# Editing a minibinder against an Asp23/Gls24 family protein

The target is an Asp23/Gls24 family envelope stress response protein from Sulfobacillus harzensis.

Target sequence: MEKRTEWGQTIIHDEVLAALASRAALSVPGVVQMSQHGLADNLNSLVRHDILARGVRVDESGDGHYDVDLFLMVQYGVKIAQVGRQVADRVNQALKEAVGSYPDHIGIHVEGVRTIEN

Starting binder: RTKIFTQLAEVPPEEAEREAERLREELLEAFGLRRGRRIRRGARFRSSLRPLRELPAGRVRVRFRFELTLD

Modelled complex:
Amino acid sequence: MEKRTEWGQTIIHDEVLAALASRAALSVPGVVQMSQHGLADNLNSLVRHDILARGVRVDESGDGHYDVDLFLMVQYGVKIAQVGRQVADRVNQALKEAVGSYPDHIGIHVEGVRTIEN
Amino acid sequence: RTKIFTQLAEVPPEEAEREAERLREELLEAFGLRRGRRIRRGARFRSSLRPLRELPAGRVRVRFRFELTLD
Repeated sequence: MEKRTEWGQTIIHDEVLAALASRAALSVPGVVQMSQHGLADNLNSLVRHDILARGVRVDESGDGHYDVDLFLMVQYGVKIAQVGRQVADRVNQALKEAVGSYPDHIGIHVEGVRTIEN
Repeated sequence: RTKIFTQLAEVPPEEAEREAERLREELLEAFGLRRGRRIRRGARFRSSLRPLRELPAGRVRVRFRFELTLD
């Protein structure tokens, strides 16, 4: 991802965007962990397999446009829709701050629930 | 801007549509898209359900998918 500044262009790697998105998602109460299992349901979409190690896929379409998909596990008993809204809000804000634009599309993929872990 | 929500679940097949409708209502509420019986003007909401795999004990793994657009 390219970001323009008064000093020129700065290139922000998709790995950094994925890390920022992951950190934002994990800050939301009710998100237990990022998930790698979503890969099995998306085998026909093989772009950037290495980014899925953080449970985040970033797809750039050029000119500052990009899509982000997050794959995560939530805590049993939470309102999944409200957790998802909070994840979308925090991830959108973190990415906007980092690269100057919101993603065109953000996908929140809840792949399962986990019991509260001691 | 478009938000996509999916949830994988393992449910009895006869409960899948009921669970999808419950989640749809919760998403409409969470994103403030409900206006009485209608979705707020200027918002789009689409939903789908896809069975992925049959499981033991008469259950099915399904994917609920919702697409929300505001603006």

All structures and effects reported here are computed predictions, and no binding was measured.

## 1. R1I, F5L, L8I, E26K

The starting binder is the reference. In its first strand, Arg1 contacts target Tyr102 and Asp104, Phe5 contacts target Gly84 and Ile108, and Leu8 pairs with target Val110 through the backbone while touching Glu111. Binder Glu26, in the helix, grazes target Ala81.

These edits sharply lower predicted affinity. The variant has no reliable pose, so the cause cannot be located.

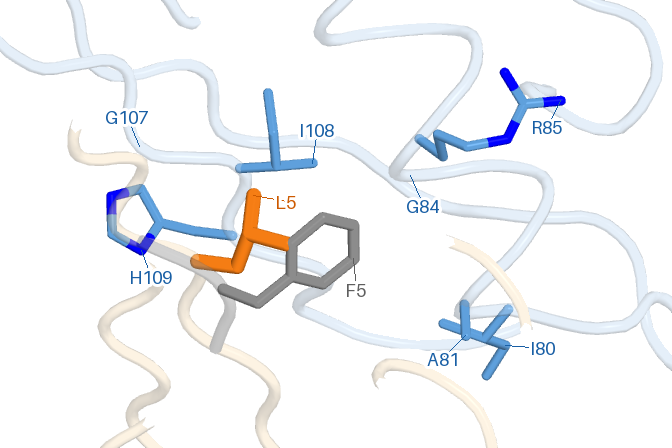
F5L overlaid on the reference pose near target Gly84 and Ile108, with the old side chain gray, the new one orange and target residues blue. Here and below, any dashes link polar atoms that lie close in one sampled model; the text follows the consensus of the predictions, so the two can differ.

## 2. T2L, F31D

Binder Thr2 makes backbone hydrogen bonds to target Asp104 and Ile106 and rests against His105. Phe31, in the binder's helix, lies on target Arg85.

The verdict is a predicted loss. Leu2 keeps the same contacts, but Asp31 scarcely reaches Arg85. The short carboxylate may be a poor substitute for a ring that covers the arginine side chain, despite its complementary charge.

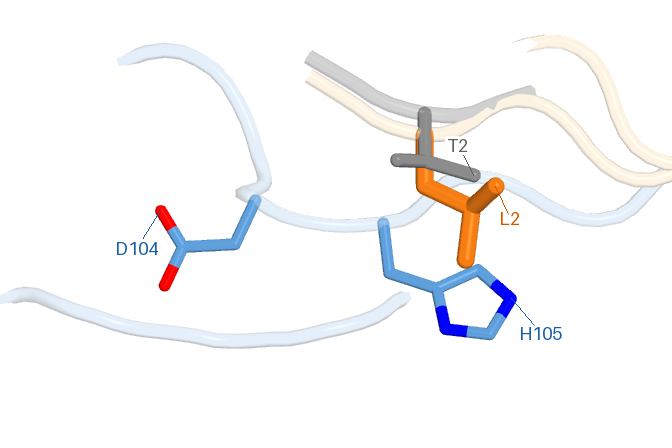
T2L beside target Asp104 and His105.

## 3. I4T, T6I

Binder Ile4 pairs with the backbone of target Ile106 and Ile108. Thr6 continues the pairing with target Ile108 and Val110, and both hydrogen-bonds to and packs against His109.

Against the reference, modelled binding is much weaker. Backbone pairing survives and Thr4 gains a hydrogen bond and packing with target His105, but Ile6 has no hydroxyl to bond with His109. That lost bond, the reduced hydrophobicity at position 4, or both may be responsible.

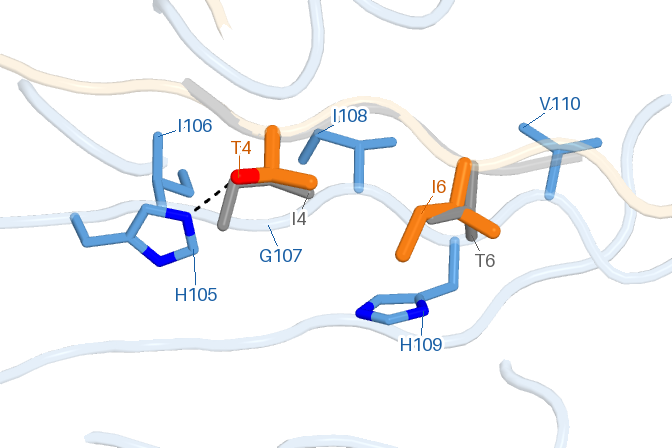
I4T and T6I along the target strand from His105 to Val110.

## 4. R50Y, L52M

Arg50 and Leu52, in the binder's second strand, only brush target Asp41.

Relative to the reference, the variant is predicted to bind worse. Neither new residue holds a target contact, while binder Arg63 gains a salt bridge to target Glu111. These peripheral changes do not clearly explain the loss.

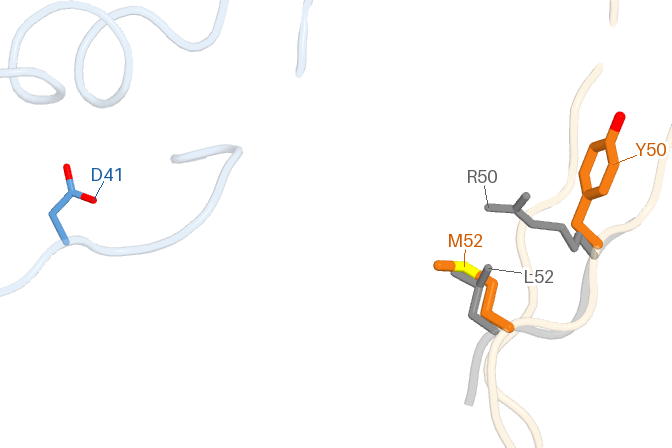
R50Y and L52M near target Asp41.

## 5. R1F, L8K, L27V, A30T

Binder Arg1 touches target Tyr102 and Asp104, and Leu8 touches Val110 and Glu111. In the binder's helix, Leu27 meets target Ala81, while Ala30 meets Ala81 and Gln82 and hydrogen-bonds to Arg85 through its backbone.

Computed affinity decreases. Phe1 trades target Tyr102 for Asn92, Lys8 forms a salt bridge with Glu111, and Thr30 adds packing on Arg85. Val27, however, nearly loses Ala81, so thinner packing between the helices may outweigh the additions.

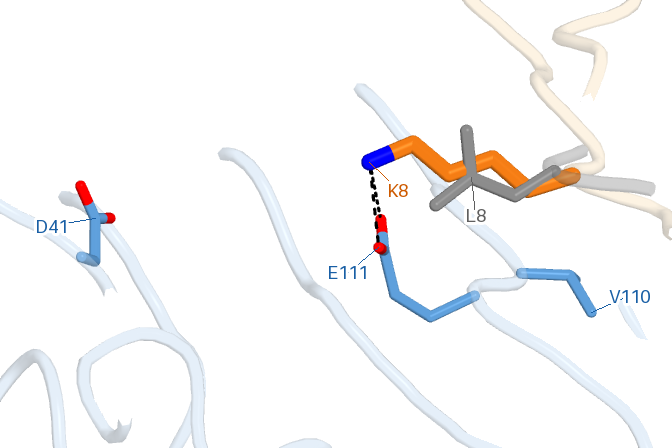
L8K near target Val110 and Glu111.

## 6. T6S, L8T, A30N

Binder Thr6 bonds to and packs against target His109, Leu8 contacts Val110 and Glu111, and Ala30 sits against Ala81, Gln82 and Arg85.

The edits greatly reduce expected affinity. Thr8 and Asn30 keep their predecessors' contacts, while Ser6 retains the hydrogen bond to His109 but loses the packing. With step 3, this suggests that threonine's hydroxyl and methyl are both useful, although neither step isolates them.

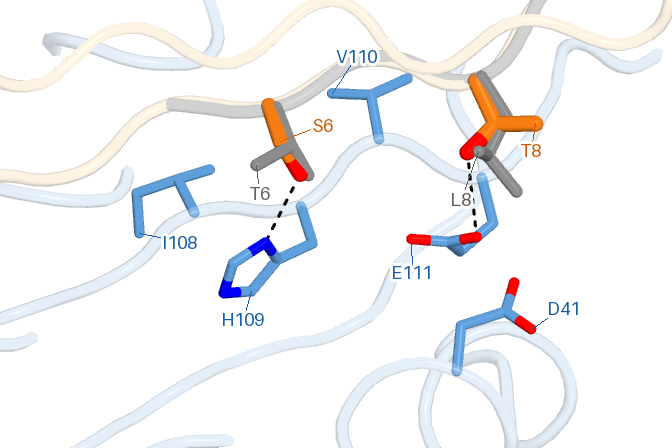
T6S and L8T beside target His109, Val110 and Glu111.

## 7. R1Q, T6S, Q7A, L27P

Binder Arg1 contacts target Tyr102 and Asp104, Thr6 engages His109, Gln7 rests on Val110, and Leu27 on Ala81.

The prediction is a large loss, and no dependable pose emerges. Proline lacks the amide hydrogen that a helix needs and may distort the binder, but the other edits could also contribute.

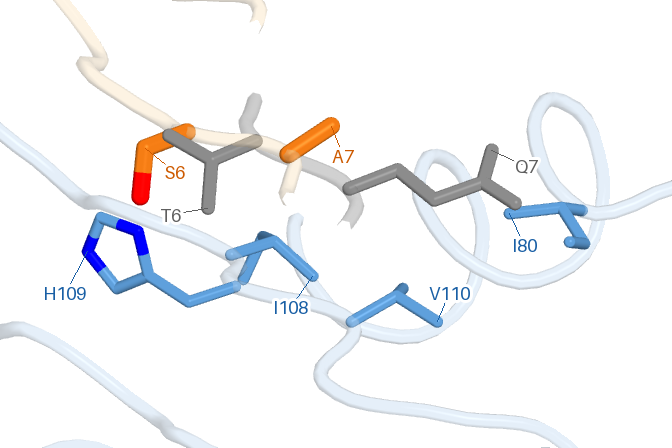
T6S and Q7A overlaid on the reference pose near target His109 and Val110.

## 8. K3A, E26T, R50P

Binder Lys3 lies against target Ala88 and Ile106. Glu26 and Arg50 make only glancing contact with target Ala81 and Asp41, respectively.

Compared with the reference, predicted binding is far weaker, and the pose is uncertain. Alanine may leave the Ala88 and Ile106 surface uncovered, and proline may disrupt the binder's second strand.

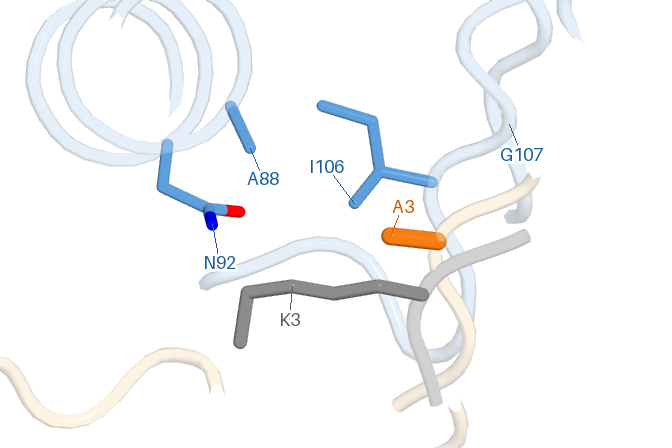
K3A near target Ala88 and Ile106.

## 9. R1N, T2I, L8R, E26M

Binder Arg1 and Thr2 contact the target stretch from Tyr102 to Ile106, Leu8 meets Val110 and Glu111, and Glu26 grazes Ala81.

The variant is expected to bind much worse than the reference. It cannot be placed confidently on the target, so no contacts are available to explain the result.

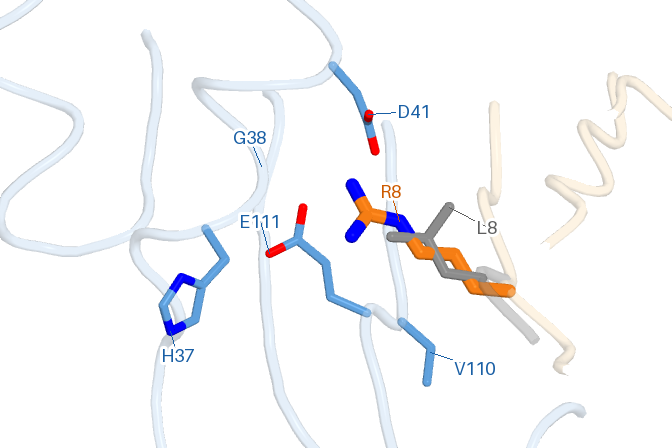
L8R overlaid on the reference pose near target Val110 and Glu111.

## 10. I4T, E26Q

Binder Ile4 pairs with target Ile106 and Ile108, and Glu26 sits at the edge of target Ala81.

Modelled affinity falls steeply, again without a trustworthy pose. I4T has now appeared in two large losses, as a preference for a hydrophobic side chain would imply. Removing the charge at position 26 is an equally possible cause.

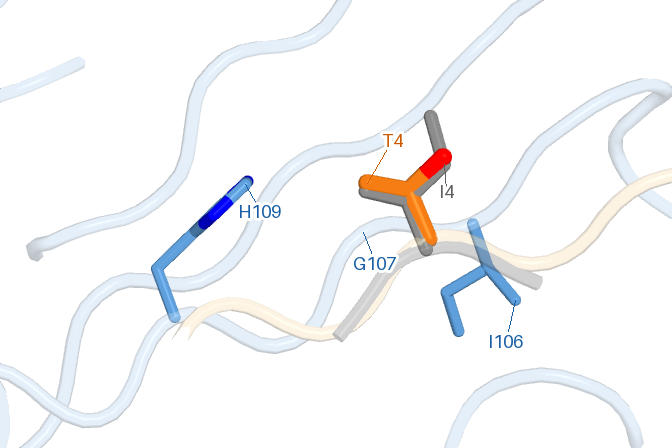
I4T overlaid on the reference pose near target Ile106, Gly107 and His109.

## 11. R1M, E26D

Binder Arg1 rests on target Tyr102 and Asp104, and Glu26 is in marginal contact with Ala81.

This pair raises predicted affinity, and the variant becomes the reference. Met1 lies against target Asn92 instead, while Asp26 still only grazes Ala81. Flexible methionine may fit the end of the strand better, and aspartate preserves the negative charge. Phe1 also reached Asn92 in step 5, so that contact alone does not ensure a gain.

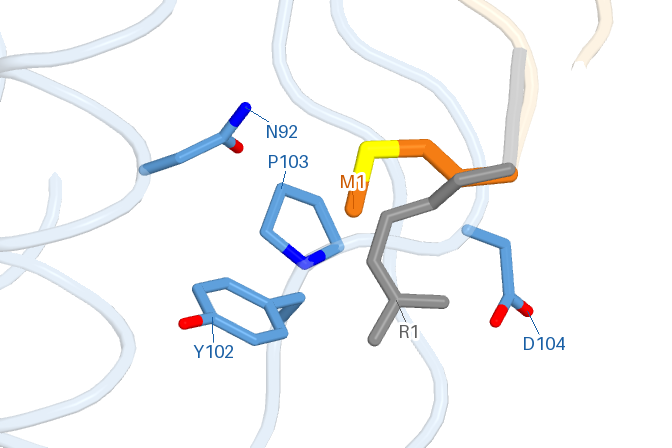
R1M among target Asn92, Tyr102, Pro103 and Asp104.

## 12. K3W, D26M

In the new reference, binder Lys3 touches target Ile106, and Asp26 just reaches Ala81.

The computed verdict is a large loss. Trp3 contacts target Ala88 and Ile106, and Met26 contacts Lys79. Tryptophan may be too bulky here. Alternatively, an acid may be useful near Lys79, since every variant that removes the negative charge at position 26 fares much worse.

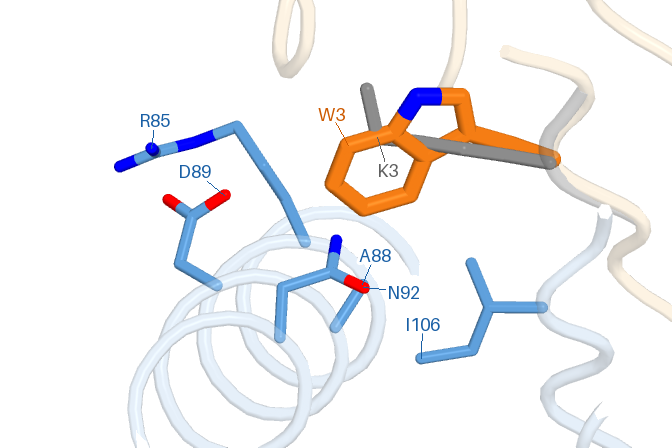
K3W near target Arg85, Ala88 and Ile106.

## 13. T2I, K3Y, A20L

Binder Thr2 pairs with target Asp104 and Ile106 and touches His105, while Lys3 contacts Ile106. Ala20, in the binder's helix, has no persistent target contact.

Against the reference, predicted binding is stronger, and all three edits are carried forward. Ile2 keeps the same contacts, Tyr3 spans target Ala88 and Ile106, and Leu20 stays off the interface. Binder Met1 gains target Pro103 and Ile106 and Ala30 gains packing on Arg85, although Phe5 and Thr6 lose some packing. Better coverage of the nonpolar patch around Ile106 is a plausible reason. Trp3 reached the same two residues, so fit or the accompanying edits must also matter.

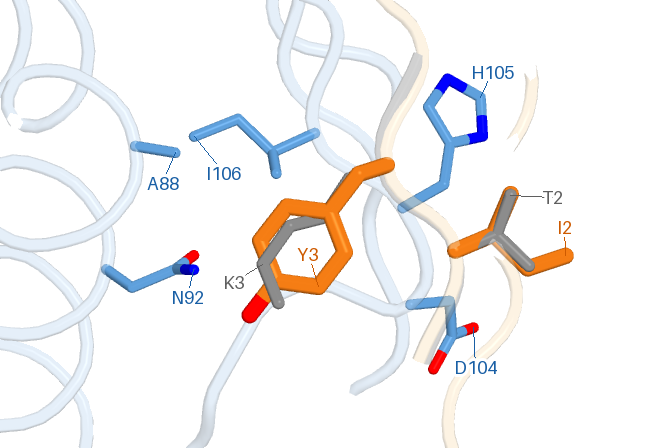
T2I and K3Y near target Ala88, His105 and Ile106.

## 14. Y3F, Q7F, L8S, L27A

Binder Tyr3 covers target Ala88 and Ile106, Gln7 touches Val110, Leu8 meets Val110 and Glu111, and Leu27 meets Ala81.

Relative to the reference, the variant is predicted to bind worse. Phe3 keeps both contacts and Phe7 adds target Ile80, but Ser8 loses Glu111 and Ala27 almost loses Ala81. The smaller side chains at positions 8 and 27 may give up more than the added packing recovers.

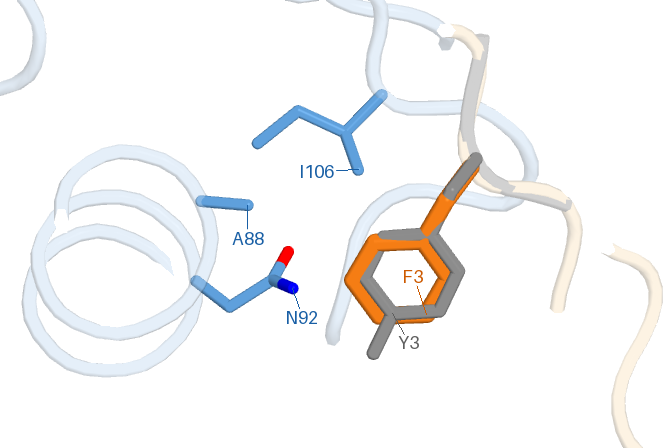
Y3F near target Ala88, Asn92 and Ile106.

## 15. L8F, L27W, F45M, R50E

Binder Leu8 pairs with target Val110 and touches Glu111, and Leu27 contacts Ala81. Phe45 and Arg50, in the second strand, hold no lasting target contact.

Computed affinity increases, and this variant becomes the reference. Trp27 extends across target Ala81 and Gly84, while binder Phe5 leaves Gly84. Phe8 keeps Glu111 but loses the backbone bond to Val110, and Thr6 regains its packing on His109. Met45 and Glu50 remain off the interface. Glycine leaves room on the target helix that a broad indole could fill, though this step does not isolate L27W.

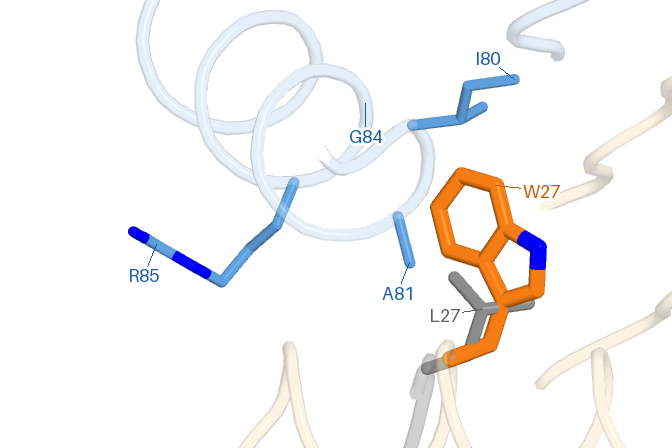
L27W against target Ala81 and Gly84.

## 16. W27L, F31Y

Binder Trp27 covers target Ala81 and Gly84, and neighboring Phe31 lies on Arg85.

These edits lower predicted affinity substantially. Leu27 touches only Ala81, binder Phe5 regains Gly84, and Tyr31 keeps Arg85. The result supports a role for the indole, but the added hydroxyl at position 31 may also be unfavorable.

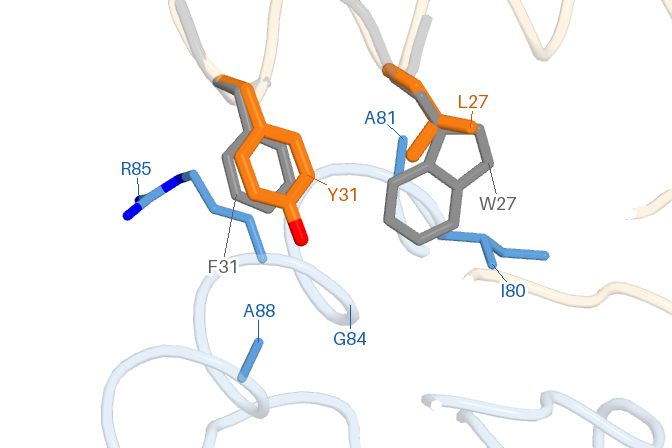
W27L and F31Y near target Ala81, Gly84 and Arg85.

## Best design and target preferences

The best design comes from step 15 and carries R1M, T2I, K3Y, L8F, A20L, E26D, L27W, F45M and R50E. It is predicted to bind far better than the starting binder, with a confidently modelled interface.

Final binder: MIYIFTQFAEVPPEEAERELERLREDWLEAFGLRRGRRIRRGARMRSSLEPLRELPAGRVRVRFRFELTLD

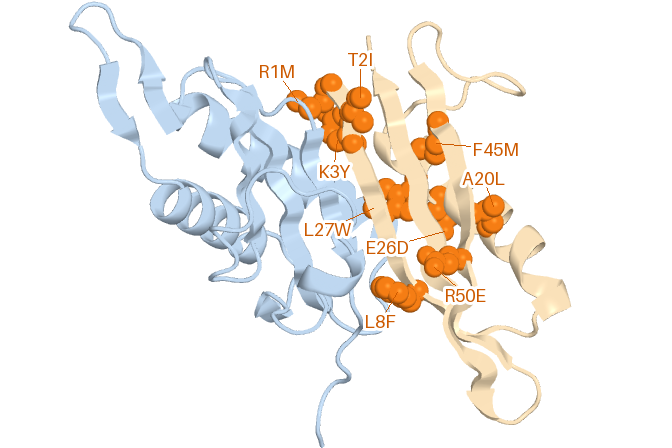
The final complex, with the target pale blue, the binder pale orange and side chains that differ from the start as orange spheres.

The predictions favor a binder strand whose positions 2, 4 and 6 pair with the target backbone from Asp104 to Val110. Along it, they favor Met1 and Tyr3 over target Ile106, nonpolar Ile2 and Ile4, Phe5 on Ile108, Thr6 for both bonding and packing with His109, and a bulky Phe8 against Glu111. On the binder's helix, they favor a large aromatic at 27 over target Ala81 and Gly84, alanine at 30, phenylalanine at 31 against Arg85, and an acid at 26.

They disfavor smaller side chains at 27, loss of the acid at 26, threonine at 4, replacement of Thr6 or Phe31, and proline within the helix or strands. Variants with added salt bridges to target Glu111 also show no predicted gain. Because every step combines edits, each single-position preference remains an inference.